# Side-chain swaps in a minibinder against the Aha1 N-terminal domain

The starting design is a 92-residue minibinder that meets its target with three helices. The target is an Activator of Hsp90 ATPase AHSA1-like N-terminal domain-containing protein from Saccharomycetales. All structures and binding outcomes here are computed, not measured.

Target sequence: MATVHNPNNWHWVEKNCVPWAKEYFDENLYKVSVPSGEYKISVKSINSVSGDCDVTQRKGKVKCLFELKVEFVVIVINSEQEEEEVTIVLPEFEHDYDESDFNFEVRTSKLPCKTAVRKQFLPLAVKEVFLKFQPDLIATHEVGMKHNTD

Starting design: NVSLKEKKEVIKKYLKTFRFFLLDAREEAVKMGYSKKEARELYRAEKDLVEEILKSQYGKRSYKTKKDLRRDLEIFLNYELNEFKEIIAAGQ

Predicted structure:
């Protein structure tokens, strides 16, 4: 291969941000709730945050690349104080998602709980956490994408 | 000779960098008139193809040094990136 193709620089410095992503969801996802009404919905646990999440600084800009799977559990409480645990899986969450890209699996046999999660809880989770993830990932790393200076 | 572990580590690093170059090309595709969905599908198809080639072909080759492996990967990945960019340009 001749140099006529102007070979790219393949020696980038990337930061693995999966630990940051786990902390981000731990910090923010538990804050999402439907606190009143016919159904009360809150986050019980985060089962996993897995996949790839990386940032690099290139030409003075922080770029991100992520492809994550997120699984968590909410508790839905009805007016009679009956509880249903509902597992929510986002099988794919990648950079540059907008509202129309999210495809959550909502696992429960109880149709009213599934409907409440889809119509009341998930829009809040998307708006308050998932859509903010990428801007916050970038902003956090724009200040401190460090190289060793020795 | 480059061990299997070392080879997988180097290939993983290069694949990650390649994905960032593909992301740049994906962004350019949208600027050129591709829909966001079309650009994402093209990106994913190329990413998956290259990952399979790296695993099934380059991952099975023998190399005396990491430098030989890196050179082989850079030649292939630069070629693929340029071909991908040309395909995007030709589709508009």
């Amino acid at each position: 291969m001749a140099t006529v193709h102007n070979p790219n620089n393949w020696h980038w410095v990337e930061k693995n941000c999966v630990p940051w992503a786990k902390e981000y969801f731990d910090e923010n996802l538990y804050k999402v709730s439907v606190p009143s009404g016919e159904y009360k919905i809150s986050v019980k646990s985060i089962n996993s945050v897995s996949g790839d999440c990386d940032v690099t600084q290139r030409k003075g800009k922080v770029k991100c690349l992520f492809e994550l799977k997120v699984e968590f559990v909410v508790i839905v409480i009805n007016s009679e104080q009956e509880e249903e645990e509902v597992t929510i899986v986002l099988p794919e969450f990648e950079h540059d998602y907008d509202e129309s890209d999210f495809n959550f699996e909502v696992r429960t046999s109880k149709l009213p709980c599934k409907t409440a999660v889809r119509k009341q809880f998930l829009p809040l989770a998307v708006k308050e956490v998932f859509l903010k993830f990428q801007p916050d990932l970038i902003a956090t790393h724009e200040v401190g994408m460090k190289h060793n200076t020795d | 000779n480059v061990s299997l572990k070392e080879k997988k580590e180097v290939i993983k690093k290069y694949l990650k960098t390649f994905r960032f170059f593909l992301l740049d090309a994906r962004e350019e595709a949208v600027k050129m008139g591709y829909s966001k969905k079309e650009a994402r599908e093209l990106y994913r198809a190329e990413k998956d193809l290259v990952e399979e080639i790296l695993k099934s072909q380059y991952g099975k080759r023998s190399y005396k040094t990491k430098k030989d492996l890196r050179r082989d990967l850079e030649i292939f990945l630069n070629y693929e990136l340029n071909e991908f960019k040309e395909i995007i340009a030709a589709g508009q």

Binder helix 1 lays F20 across the target's strands, and helices 1 and 3 surround the target's loop residue W10. Helix 2 turns basic side chains toward an acidic target loop. Each trial is compared with the parent sequence, the best design so far, and swaps carry forward only where stated.

## Trial 1: L23I/E74D

Binder L23 in helix 1 grazes target C64, H95 and D96, while E74 in helix 3 rests against target W10. The variant scores below the parent sequence. I23 reaches target H95 and D74 still meets W10, so the contacts leave the decline unexplained.

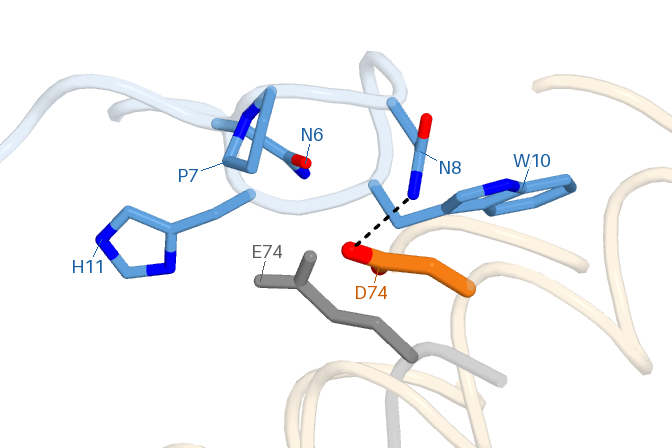
E74D near target N8, W10 and H11, with the old side chain gray, the new one orange and target residues blue. In every panel, a dashed line is a polar contact in that particular model; the text counts only contacts that most of the models share.

## Trial 2: E74Q/I75A/L77Y

In helix 3, E74 and L77 flank target W10, and I75 has no lasting target contact. This combination is predicted to bind more weakly. Q74 and Y77 still touch W10, but binder N78 loses its hydrogen bond and packing there, suggesting a disturbed fit around the ring.

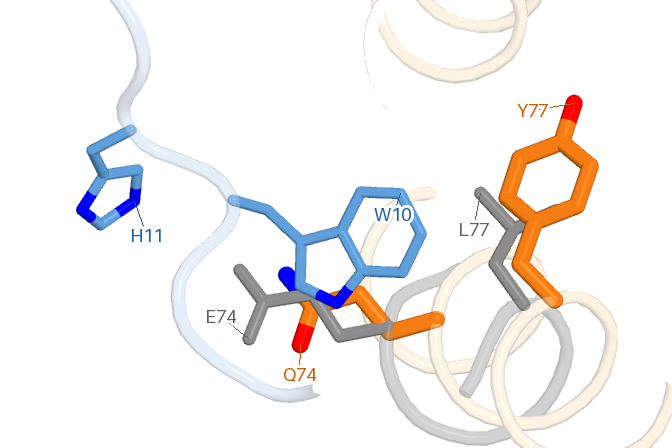
E74Q/L77Y beside target W10 and H11.

## Trial 3: R40K/N82S

R40 in helix 2 pairs with target E94 and D101 and leans on Y97; binder N82 lies off the interface. Predicted binding is essentially unchanged, and the parent sequence stays. K40 keeps only the D101 salt bridge, so arginine's other contacts may be dispensable.

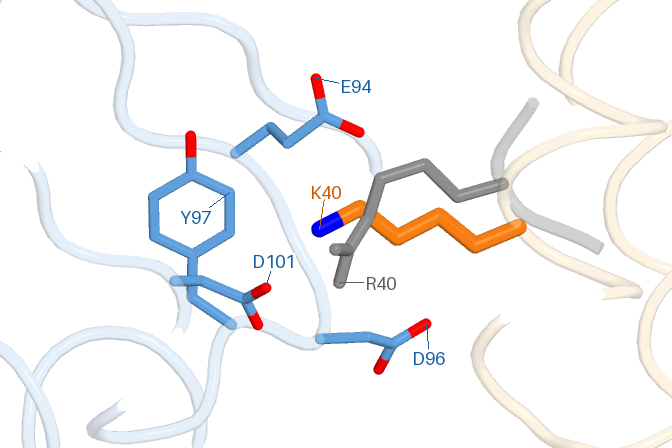
R40K with target E94, Y97 and D101.

## Trial 4: T17W/F20V

In helix 1, T17 touches target W10 and W12, while F20 covers target W12 and strand residues D54–T56 and K63–L65. The result is a poorer predicted binder. W17 adds a hydrogen bond to target E14, but V20 reaches only T56. Valine is probably too small for this broad patch.

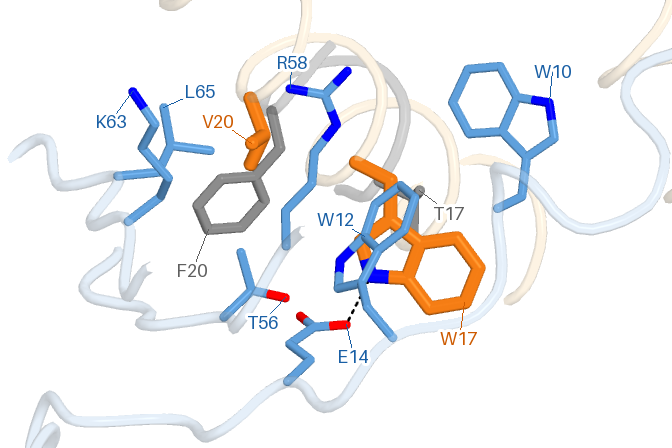
T17W/F20V among target W10, W12, E14 and T56.

## Trial 5: F20S/D24E/N78L

Binder F20 covers the strand patch, D24 pairs with target R58 and K63, and binder N78 hydrogen-bonds to target N8 and W10. The variant scores far below the parent sequence. No reliable binding arrangement emerges. Losing the aromatic ring is a plausible cause, though the swaps cannot be separated.

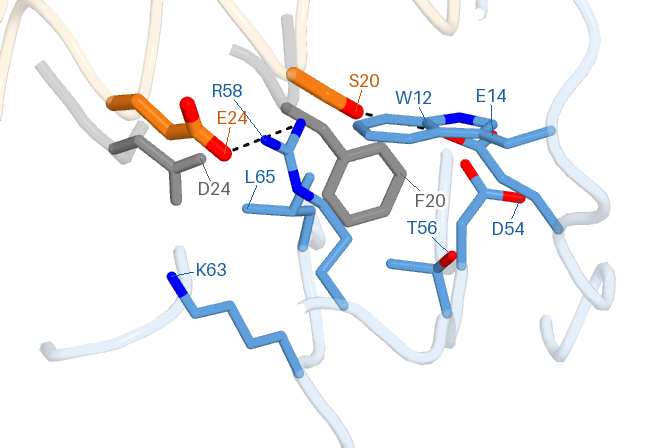
F20S/D24E with target W12, T56, R58 and K63.

## Trial 6: E74D/I75A/L81F

Along helix 3, E74 touches target W10, I75 stays clear, and L81 brushes target N8. Weaker binding is predicted. F81 joins D74 against W10, but binder K13 loses its links to target W12 and E14, which may outweigh the added packing.

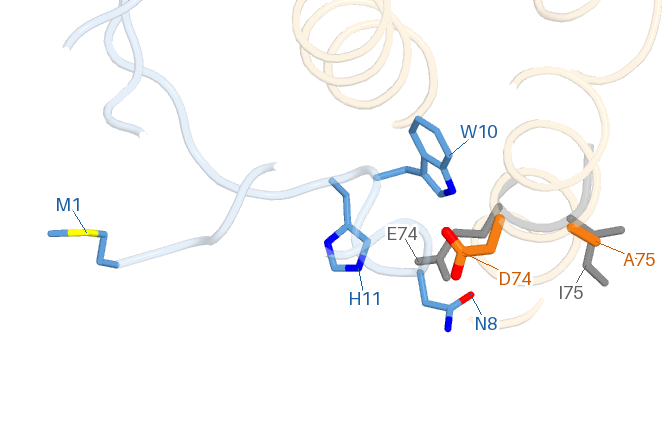
E74D/I75A near target N8, W10 and H11.

## Trial 7: K13R/F20W

K13 in helix 1 pairs with target E14 and hydrogen-bonds to the W12 backbone; binder F20 occupies the strand patch. The pair is predicted to bind more tightly and becomes the parent sequence. R13 keeps the salt bridge, while W20 preserves the packing and adds a hydrogen bond to target E14. The larger ring and its NH donor plausibly suit a patch with an acidic rim, although R13 may contribute.

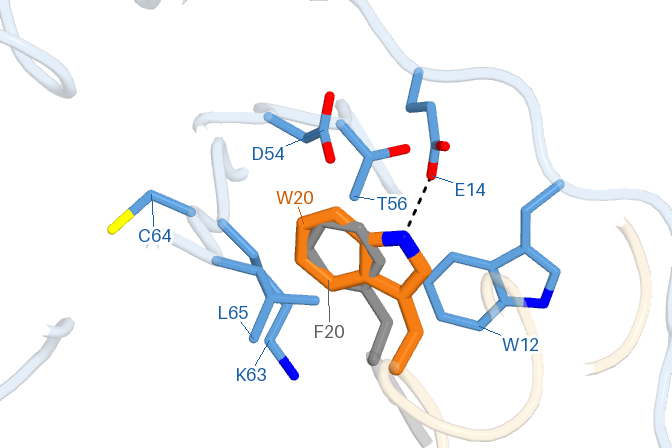
F20W with target W12, E14, T56 and L65.

## Trial 8: W20A/E74M

Binder W20 spans the strand patch and bonds to target E14, while binder E74 meets target W10. This is a much poorer predicted binder. It cannot be placed on the target with confidence, probably because alanine's methyl group replaces so little of the ring, though E74M may also matter.

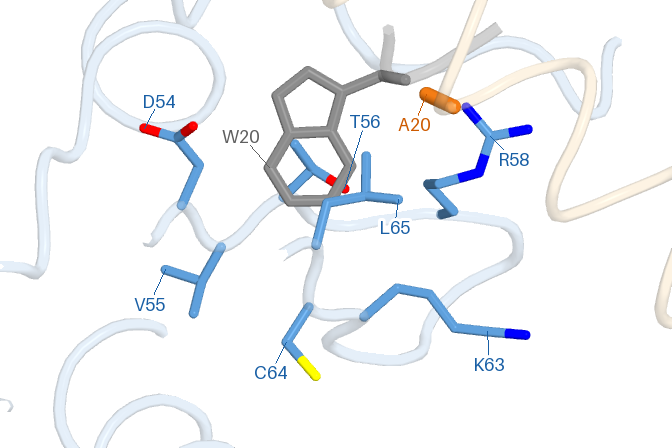
W20A with target D54, T56, K63 and L65.

## Trial 9: W20F/F21N

Binder W20 lies on the strands, and its neighbor F21 touches target N8, W10 and W12. The design scores below the parent sequence. F20 retains the packing without the E14 hydrogen bond. N21 bonds to the backbone of target N9 but leaves both tryptophans, likely a poor exchange for nonpolar contact.

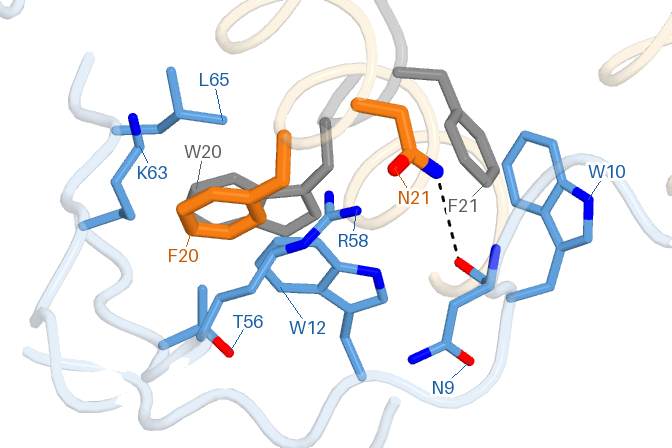
W20F/F21N near target N9, W10, W12 and T56.

## Trial 10: T17V/W20N

Binder T17 touches target W10 and W12 and bonds to the W10 backbone; binder W20 fills the strand patch. The variant is predicted to bind far more weakly. V17 still meets both tryptophans, whereas N20 keeps only target W12. The uncovered strands are the likelier cause.

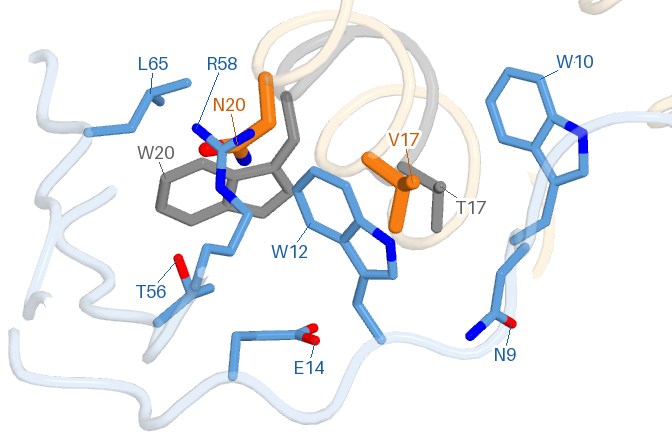
T17V/W20N among target W10, W12, E14 and T56.

## Trial 11: T17I/E51R

Binder T17 sits against target W10 and W12, and E51 in helix 2 has no regular target partner. This pair scores above the parent sequence and is carried forward. I17 gives up the backbone hydrogen bond but stays against both rings, while R51 forms a salt bridge with target E67. More hydrophobic surface and a better charge match could each help.

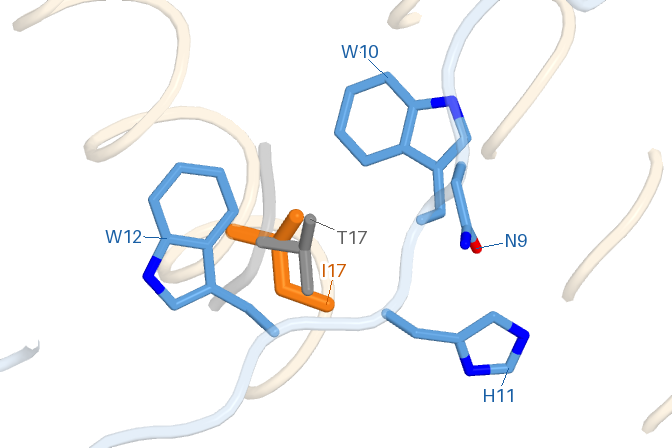
T17I beside target W10, H11 and W12.

## Trial 12: L23F/D24P/K47N

Binder L23 skims the target around L65 and H95, and binder D24 pairs with target R58. K47 in helix 2 bridges to target E67, E92 and E94. Predicted binding is far weaker. F23 settles against L65 and H95, but P24 and N47 lose the salt bridges. Proline, lacking a backbone NH, may also distort helix 1.

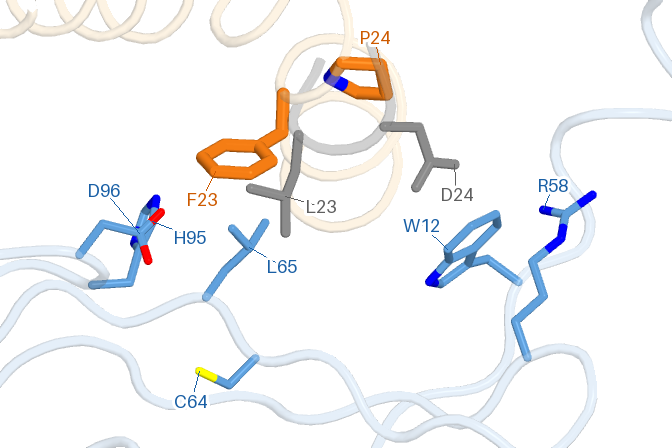
L23F/D24P with target R58, L65 and H95.

## Trial 13: K16Y/E74D

K16 in helix 1 lies among target E14, D52 and D54, while binder E74 touches target W10 and bonds to N6. The outcome is a much poorer predicted binder. Y16 reaches target L65 but forms no salt bridges. The binder shifts, its Y14 and F18 leaving target W10, and D74 merely grazes target V4. Lysine's charge may have helped hold the helix in place.

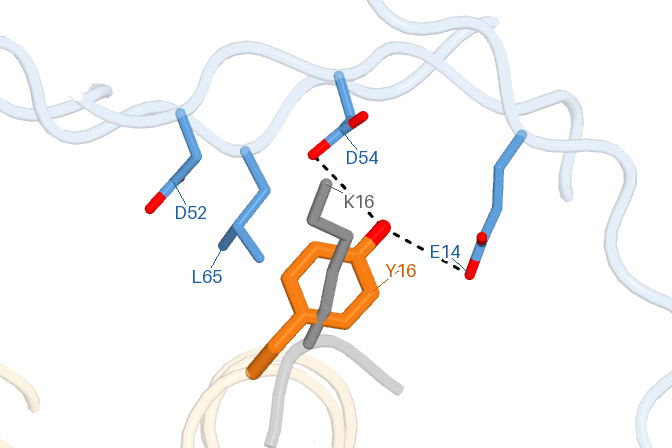
K16Y among target E14, D52, D54 and L65.

## Trial 14: F21L/L23M/E41D

Binder F21 contacts target N8, N9, W10 and W12. Binder L23 only brushes the area around target H95, and E41 in helix 2 lies off the interface. The variant is a better predicted binder and becomes the parent sequence. L21 keeps both tryptophans, M23 rests on H95, and D41 remains clear. Leucine apparently supplies enough nonpolar surface, and flexible methionine may fit better, but neither is tested alone.

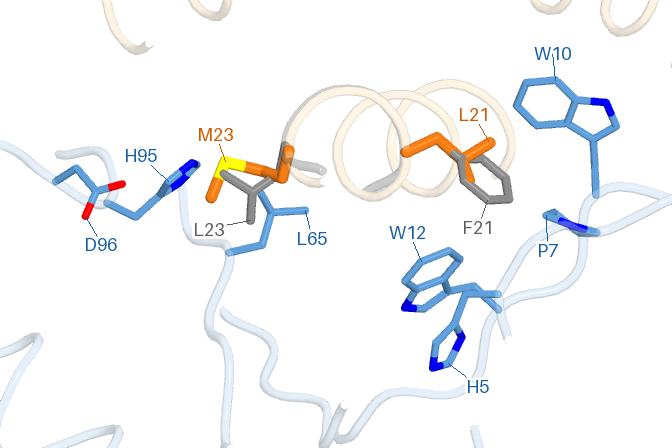
F21L/L23M near target W10, W12 and H95.

## Trial 15: R13A/F18M/N78S

Binder R13 holds target E14 and the W12 backbone, while binder F18 and N78 border target W10. The design scores far below the parent sequence. A13 and M18 lose steady contact, and S78 hardly reaches W10. Loosening the target loop from several sides probably explains the drop.

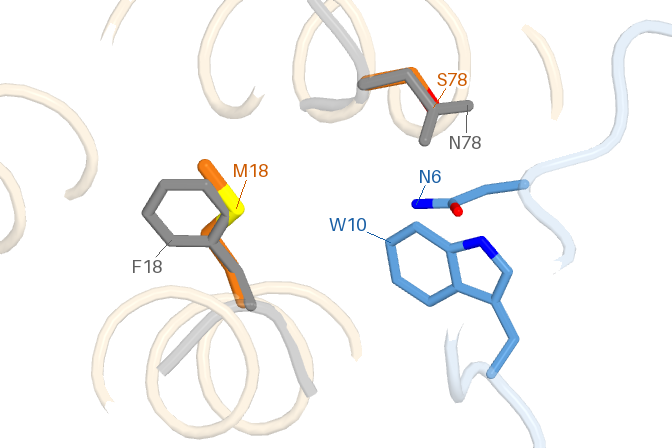
F18M/N78S with target N6 and W10.

## Trial 16: I17A/W20F

Binder I17 lies against target W10 and W12, and binder W20 spans the strands. Much weaker binding is predicted. A17 still touches both tryptophans, but F20 misses target D54, V55 and C64. Phenylalanine covers those residues in earlier designs, so shrinking both side chains together may be what hurts.

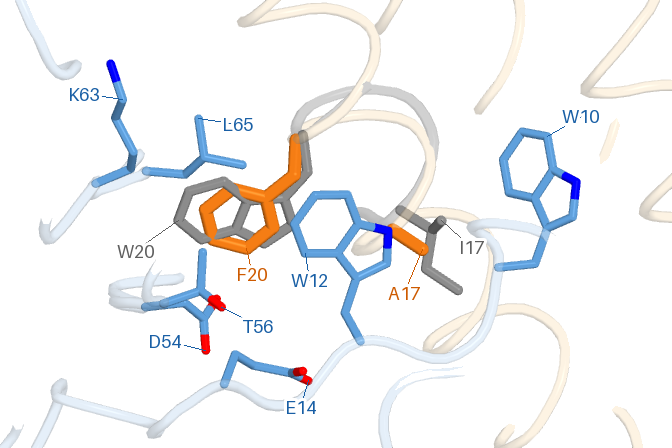
I17A/W20F among target W10, W12, D54 and L65.

## Final design: K13R/T17I/F20W/F21L/L23M/E41D/E51R

The best design comes from trial 14 and includes the swaps of trials 7 and 11. It scores far above the starting design, and its interface is predicted with confidence.

Final sequence: NVSLKEKKEVIKRYLKIFRWLLMDAREEAVKMGYSKKEARDLYRAEKDLVREILKSQYGKRSYKTKKDLRRDLEIFLNYELNEFKEIIAAGQ

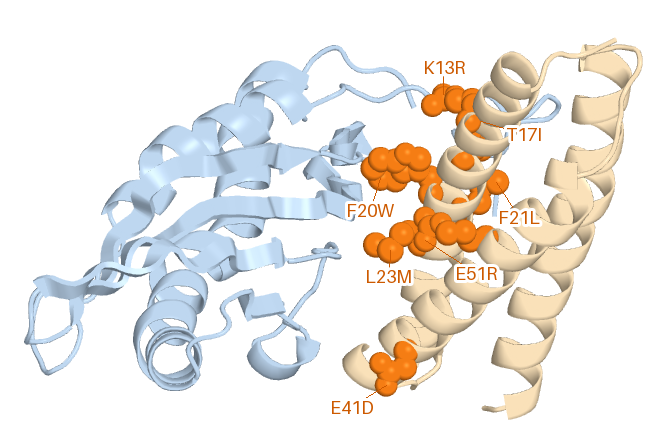
The final complex, with the target pale blue, the binder pale orange and side chains changed from the start as orange spheres.

## What this target wants from a binder

The predictions favor a large aromatic residue at binder position 20, preferably tryptophan, covering target W12 and the adjacent strands. Beside it, they favor nonpolar side chains such as I17 and L21 against target W10 and W12, with binder M23 reaching target H95. Binder Y14, F18, E74, L77 and N78 complete the enclosure of target W10.

Around this core, the favored design matches the target's charges. Binder R13, K16 and R19 meet acids along the strands and adjoining loop, while R26, R40, R44, K47 and R51 face the acidic region around target E67 and E94–D101. Binder D24 and E27 answer target R58 and K63.

The predictions argue against small residues at binder position 20, a polar residue at 21, proline within helix 1, removing the charges at 13, 16, 24 or 47, and thinning the packing around target W10. Every variant replacing binder E74 also scores below its parent sequence. Because all swaps come in combinations, these preferences are inferences, with position 20 the best supported.